Designing a minibinder for a DUF4242 protein

How can a small protein grip a site where β-strands offer backbone hydrogen bonds, and greasy side chains lie among charged ones? Polar groups give up water on binding and need new partners, while nonpolar groups need a close fit. Here the target is a DUF4242 domain-containing protein from Cyanobacteriota, possibly just one domain of it.

Target sequence: MVHVVIEATYNPPLNDETMEALEKKITPCLKARNLIWIRSLISRDGRRSVCEYKAADTETVREVYRQIGINVKSAWVAEIVSPD

Starting 64-residue binder: MRIRRRGNFIIIYDDGPYITVLNLGDPEVRRLHARAYYELVKDADDDDPEVREFREELRRILAS

The two are predicted to dock like this:
Amino acid sequence: MVHVVIEATYNPPLNDETMEALEKKITPCLKARNLIWIRSLISRDGRRSVCEYKAADTETVREVYRQIGINVKSAWVAEIVSPD
Amino acid sequence: MRIRRRGNFIIIYDDGPYITVLNLGDPEVRRLHARAYYELVKDADDDDPEVREFREELRRILAS
Repeated sequence: MVHVVIEATYNPPLNDETMEALEKKITPCLKARNLIWIRSLISRDGRRSVCEYKAADTETVREVYRQIGINVKSAWVAEIVSPD
Repeated sequence: MRIRRRGNFIIIYDDGPYITVLNLGDPEVRRLHARAYYELVKDADDDDPEVREFREELRRILAS
């Protein structure tokens, strides 16, 4: 598996309620494809996110986002650089 | 700083430009991020129980 970074946009912007609804929608799609959600960074205005997954490839993550209707700006395989 | 917990996910609201969601249930998330977030919260507000619980969880992860 590889580390995938995916950037998405949201219109209308995310808020606490729509983030919770989105998590409930995406969780079974992640499980069905053996994706592991690592971390998300969500802009304060709720319009953009950068999310990190362990996945087979970028297309697997794009398929999840397509299935639940999230607009994808970019997705790529990343290498982890750690200070330890 | 405000922290909300939902199961294995931690939602961090700080003064920075992003809201952060961490999956602390995953071993790789713990390995990659526990030290950095512990350094961020080790001296944080002791009066907020959500912050204290997060700090304690990170301390346990780092001790293991």

All structures and binding effects below are computed, not measured. Each mutant is built from and compared with the baseline, the best design so far. Substitutions always refer to the binder.

What does D15→L/I19→V do? Predicted affinity is essentially unchanged, so the baseline stays. Loop position 15 only grazes target R44 either way. In strand 3, valine keeps isoleucine's backbone hydrogen bond to target I42, which needs no particular side chain. Binder P17 loses its backbone bond to target R44 without evident net cost.

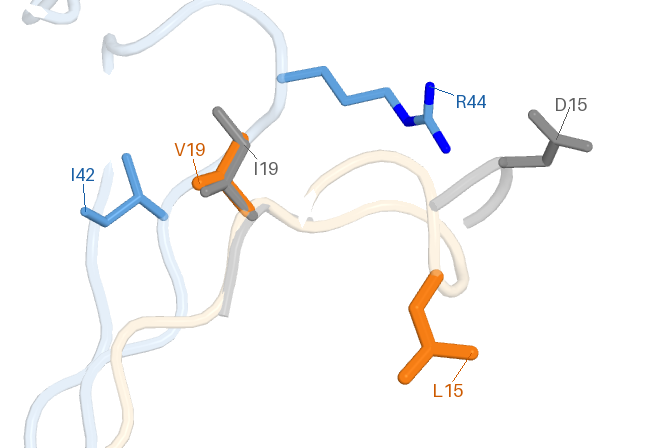
D15→L/I19→V near target I42 and R44, with old side chains gray, new ones orange and target residues blue. The close-ups each come from a single predicted structure, whose polar contacts are dashed; the text counts only contacts that most of the models share.

How does A36→R, in helix 1, fare? It scores level with the baseline and is not kept. Alanine has no steady target contact, while arginine approaches the similarly positive target R39. Binder F9 gains packing against target E23, perhaps offsetting some repulsion.

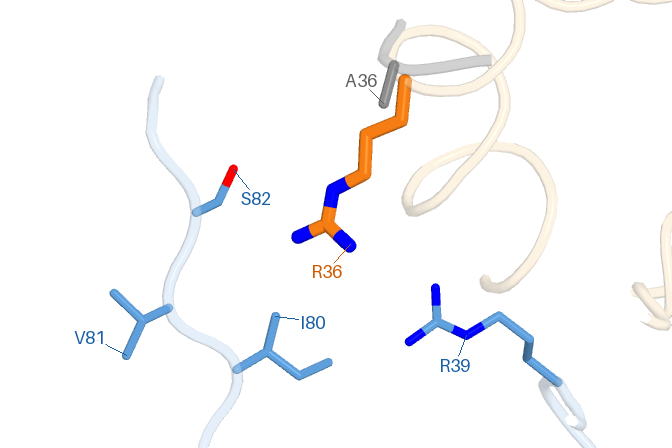
A36→R with target R39, I80, V81 and S82.

What follows from D14→G/Y18→G? A large predicted loss. In the baseline, loop residue D14 forms a salt bridge and a backbone hydrogen bond with target R44, and Y18 in strand 3 lies against target L41 and I42. The mutant cannot be placed reliably. Glycine removes both side chains and loosens the backbone, so either substitution could be responsible.

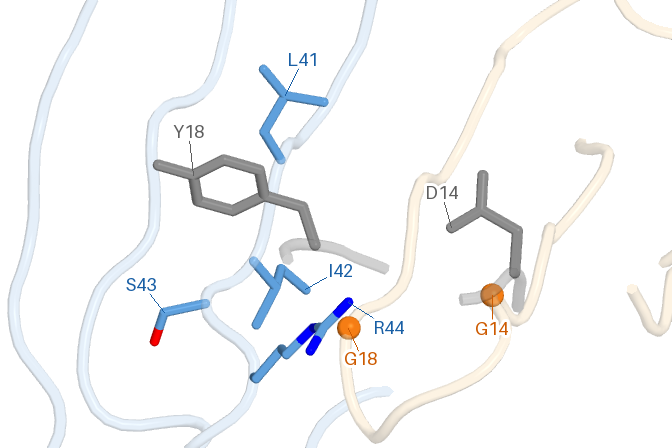
D14→G/Y18→G with target L41, I42, S43 and R44.

What should we expect of D15→P/N23→Q? This mutant is expected to be a weaker binder, and its placement is uncertain. D15 only brushes target R44, but N23 in strand 3 hydrogen-bonds to the backbone of target W37 and I38. Glutamine may be too long for that arrangement, or proline may distort the loop.

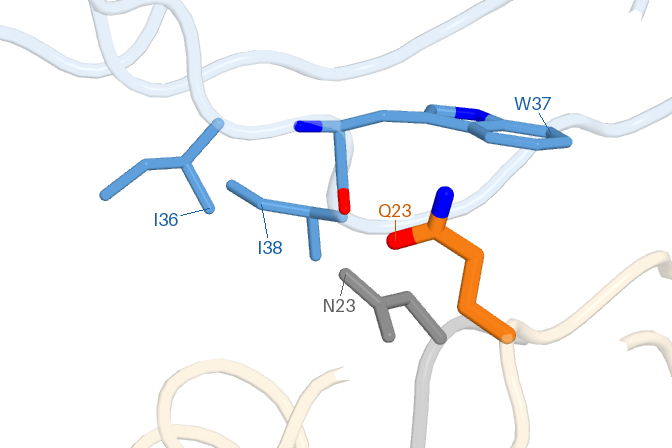
N23→Q with target I36, W37 and I38.

Does V51→I, in helix 2, change anything? Predicted affinity increases, and this becomes the baseline. Neither side chain steadily touches the target. Elsewhere, binder H33 gains packing on target I38, and binder Y37 bonds to that residue's backbone. Binder R6 loses its packing on target E20 and salt bridge to target E23, and binder T20 leaves target R39. The extra carbon may adjust the binder's internal packing and so reposition helix 1.

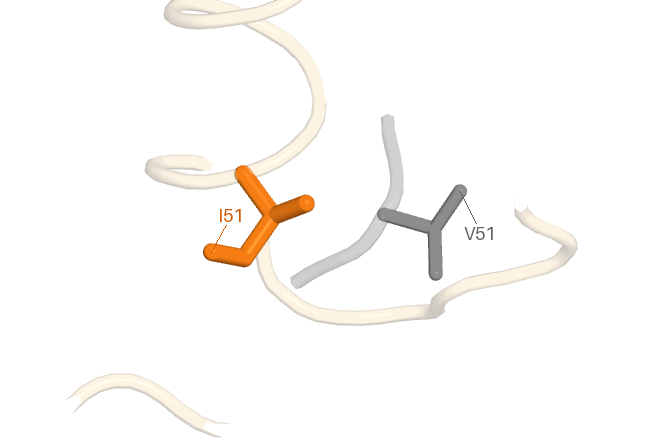
V51→I, with the old binder laid onto the new pose and no target residue near enough to draw.

What does A36→R do with I51 present? It now scores below the baseline. Arginine again brings positive charge near target R39, and binder Y37 loses its bond to target I38. Binder T20, N23 and V29 gain contacts, apparently not enough to compensate.

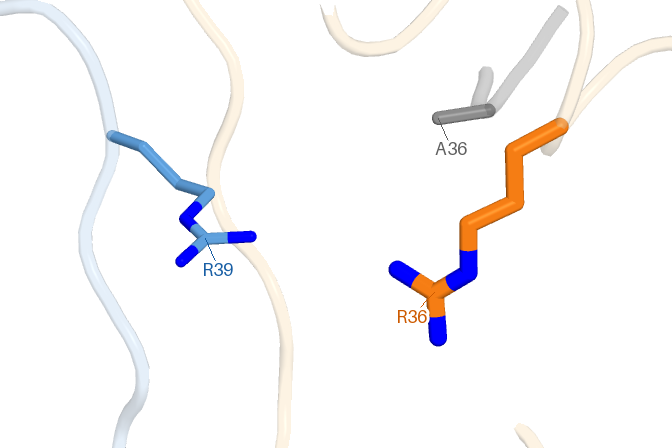
A36→R near target R39, with the old binder laid onto the new pose.

How about A36→R/E53→A? Predicted affinity decreases. Neither helical position has a steady target contact before or after. Binder H33 and Y37 lose their hold on target I38, and binder N23 its packing on target W37. These indirect losses seem to outweigh gains that include a salt bridge from binder E28 to target K54.

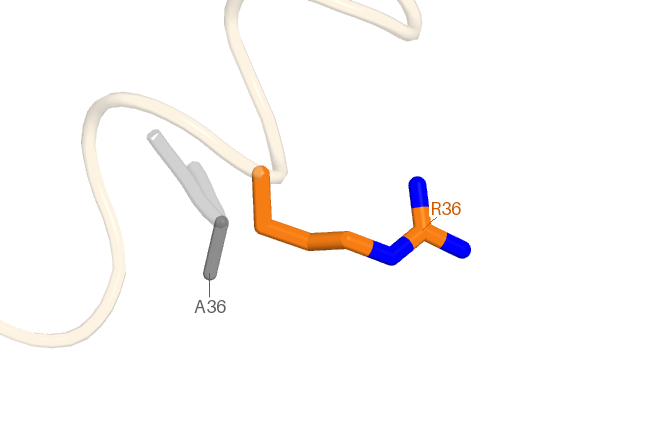
A36→R, with the old binder laid onto the new pose and no target residue within drawing range.

What comes of R4→A/P17→Y? The pair is predicted to destabilize the complex severely, leaving no dependable pose. In this baseline, R4 in strand 1 has no steady partner, and loop residue P17 merely skims target I42, S43 and R44. Those contacts explain little, though proline's rigidity may shape the approach to strand 3.

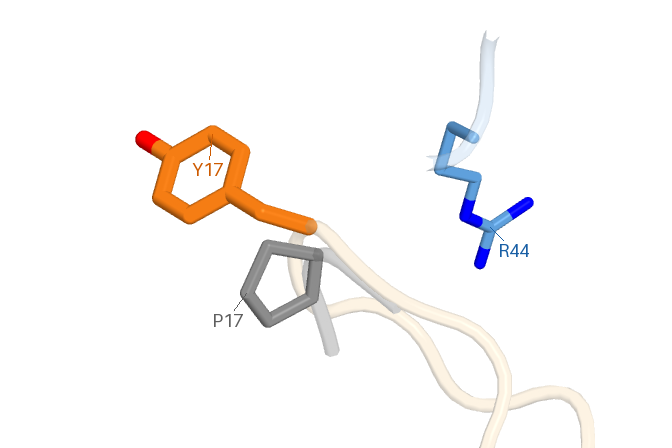
P17→Y near target R44.

Where does R4→M/R6→Q, in strand 1, land? It scores below the baseline. Position 4 still lacks a steady contact, while position 6 trades a salt bridge with target D16 for a hydrogen bond to target E20. Removing positive charge beside this acidic helix plausibly weakens attraction.

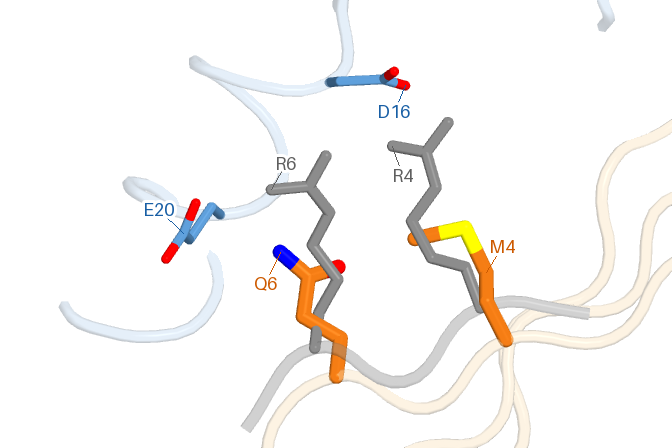
R4→M/R6→Q with target D16 and E20.

What is the effect of N23→W? It brings a predicted loss. Tryptophan still rests against target W37, but hydrogen-bonds to target E23 instead of the W37 backbone. Binder V21 also loses its packing on that target tryptophan, suggesting that the bulky ring disturbs the local fit.

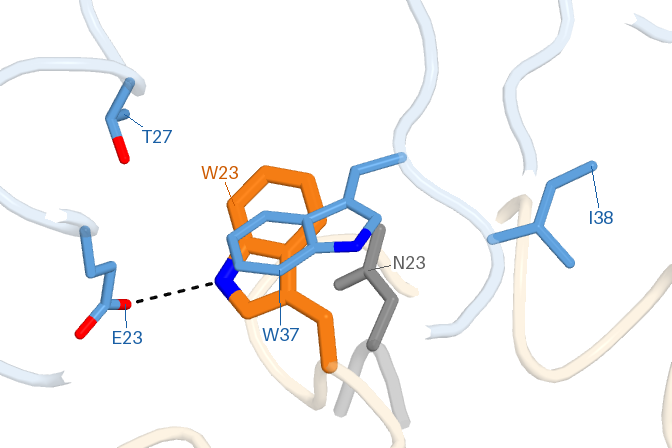
N23→W with target E23, T27, W37 and I38.

How does R6→Q/I19→Y compare? A weaker binder is expected. Tyrosine keeps the backbone bond to target I42 and adds packing against target M19, I42 and R44. Glutamine, however, gives up the salt bridge to target D16 and hardly reaches that helix. Both mutants carrying Q6 fall short, which points to the lost charge, although neither isolates it.

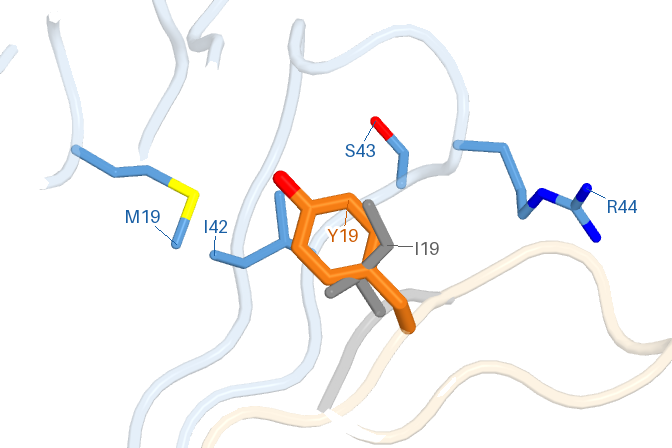
I19→Y with target M19, I42, S43 and R44.

What happens with L24→M/A36→R? The result is a large predicted gain, and both substitutions join I51 in the baseline. Loop position 24 has no steady target contact as either residue, and R36 again sits near target R39. Binder T20 gains packing on target R39, binder D26 on target I36, and binder N23 a backbone bond to target I38, while binder Y37 loses its own bond there. Since A36→R alone scores below the same baseline, M24 seems necessary, perhaps by reshaping its loop. Whether it would suffice alone is untested.

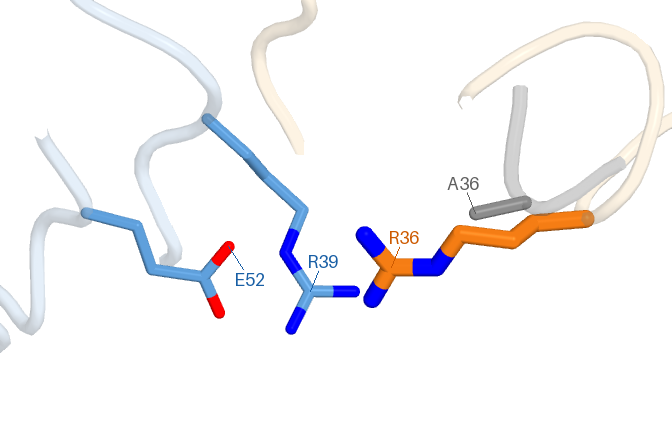
A36→R with target R39 and E52.

What does Y18→M/V29→M bring? Predicted affinity decreases sharply, and no trustworthy pose emerges. In the baseline, Y18 covers target L41, and V29 in helix 1 meets target I38. Methionine is also nonpolar, but may reproduce neither a flat ring nor a compact branch. The two effects cannot be separated.

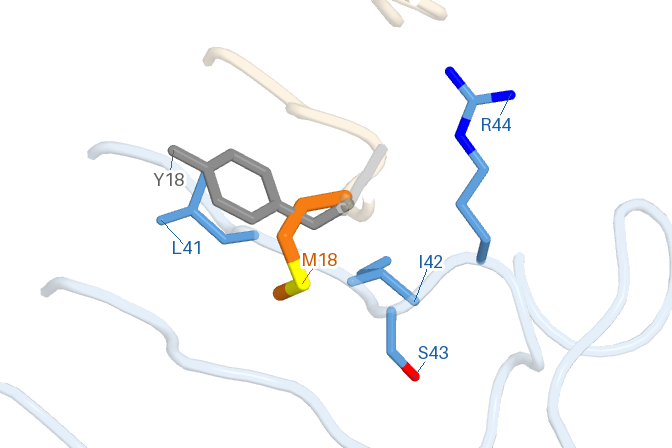
Y18→M with target L41, I42, S43 and R44.

How does strand 3 respond to I19→V/V21→G? The mutant scores far below the baseline. Backbone bonds to target I42 and S40 survive, but glycine cannot pack against target W37, and binder F9, N23 and H33 lose contacts too. I19→V appears earlier in a neutral pair, making V21→G the likelier cause.

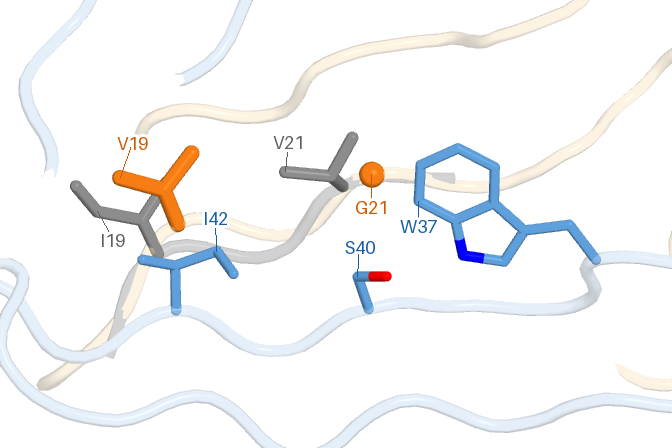
I19→V/V21→G with target W37, S40 and I42.

What about Y37→V, in helix 1? It is predicted to destabilize the complex greatly, and the binder's position becomes uncertain. In this baseline, binder Y37 hydrogen-bonds to target R39. Valine has neither the hydroxyl nor the reach, and losing the ring may also unsettle the binder's fold.

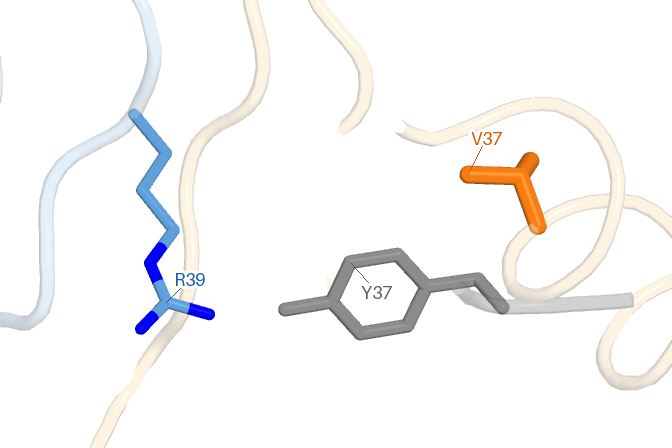
Y37→V near target R39.

Which way does F9→H/P17→S go? Predicted affinity decreases steeply. Histidine in strand 2 retains packing on target E23 and W37 and adds a hydrogen bond to the former. Serine keeps the backbone bond to target R44. These contacts do not explain the drop, though others shift, including losses at binder T20, D26 and H33. A more polar ring or a looser loop could contribute.

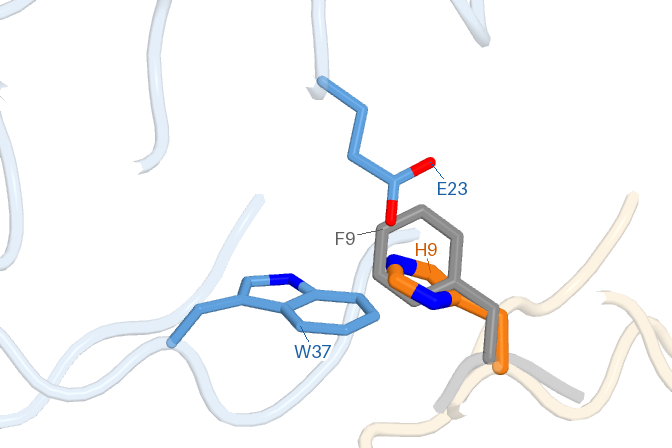
F9→H with target E23 and W37.

What results from L22→I, in strand 3? This is expected to be a much weaker binder. Both isomers lie against target R39, but binder Y37 switches its hydrogen bond from that arginine to the target I38 backbone, where binder H33 loses its bond. Binder R36 gains packing on target I80. Branching closer to the backbone may force this rearrangement.

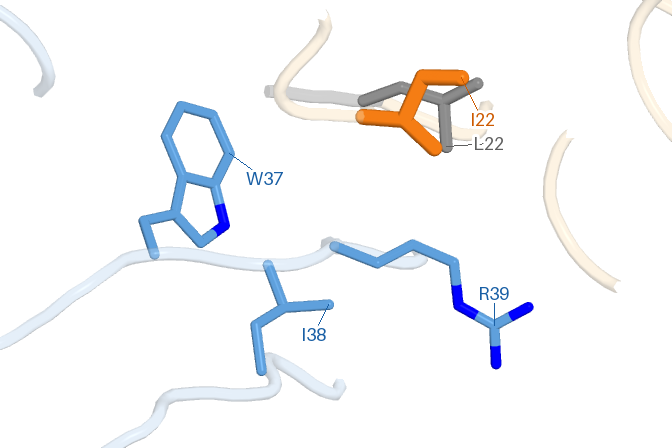
L22→I with target W37, I38 and R39.

How does N23→M fare? Predicted affinity is about the same, so N23 stays. Methionine keeps the packing on target W37 and the backbone bond to target I38. The bond to the target W37 backbone disappears, as does binder V21's packing there. Unlike tryptophan, a slim nonpolar chain may fit well enough to compensate.

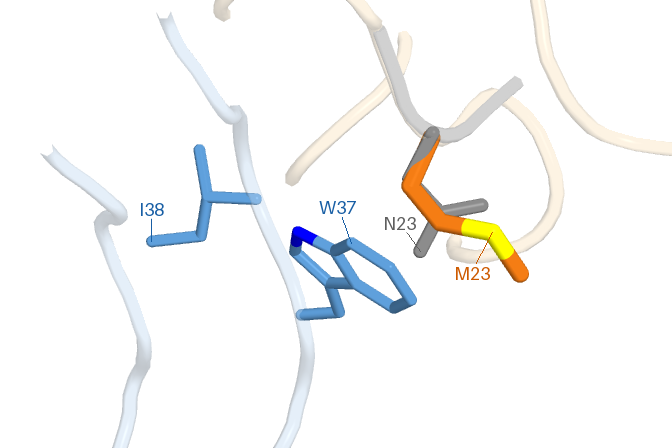
N23→M with target W37 and I38.

The best design carries L24→M/A36→R/V51→I. It is expected to be a far stronger binder than the start, and its interface is modelled with confidence.

Final sequence: MRIRRRGNFIIIYDDGPYITVLNMGDPEVRRLHARRYYELVKDADDDDPEIREFREELRRILAS

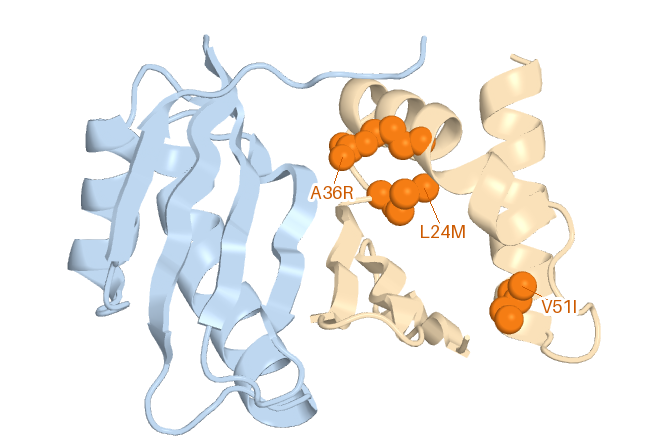
The final complex, with the target pale blue, the binder pale orange and the substituted side chains as orange spheres.

What, then, does this target want? The predictions favor a binder strand whose positions 19, 21 and 23 pair with the backbone of target I42, S40 and I38, preceded by a loop that holds target R44. Around it, they favor nonpolar F9 and V21 against target W37, leucine at 22 and tyrosine at 37 against target R39, and asparagine or methionine at 23. Paired substitutions also suggest keeping positive R6 near the target's acidic helix, rigid P17, aromatic Y18 on target L41 and compact V29 on target I38.

Binder I51 and the M24/R36 pair appear to help indirectly. The predictions argue against glycine in the pairing strand, isoleucine at 22, tryptophan at 23 and valine at 37, and they show no benefit from R36 without M24.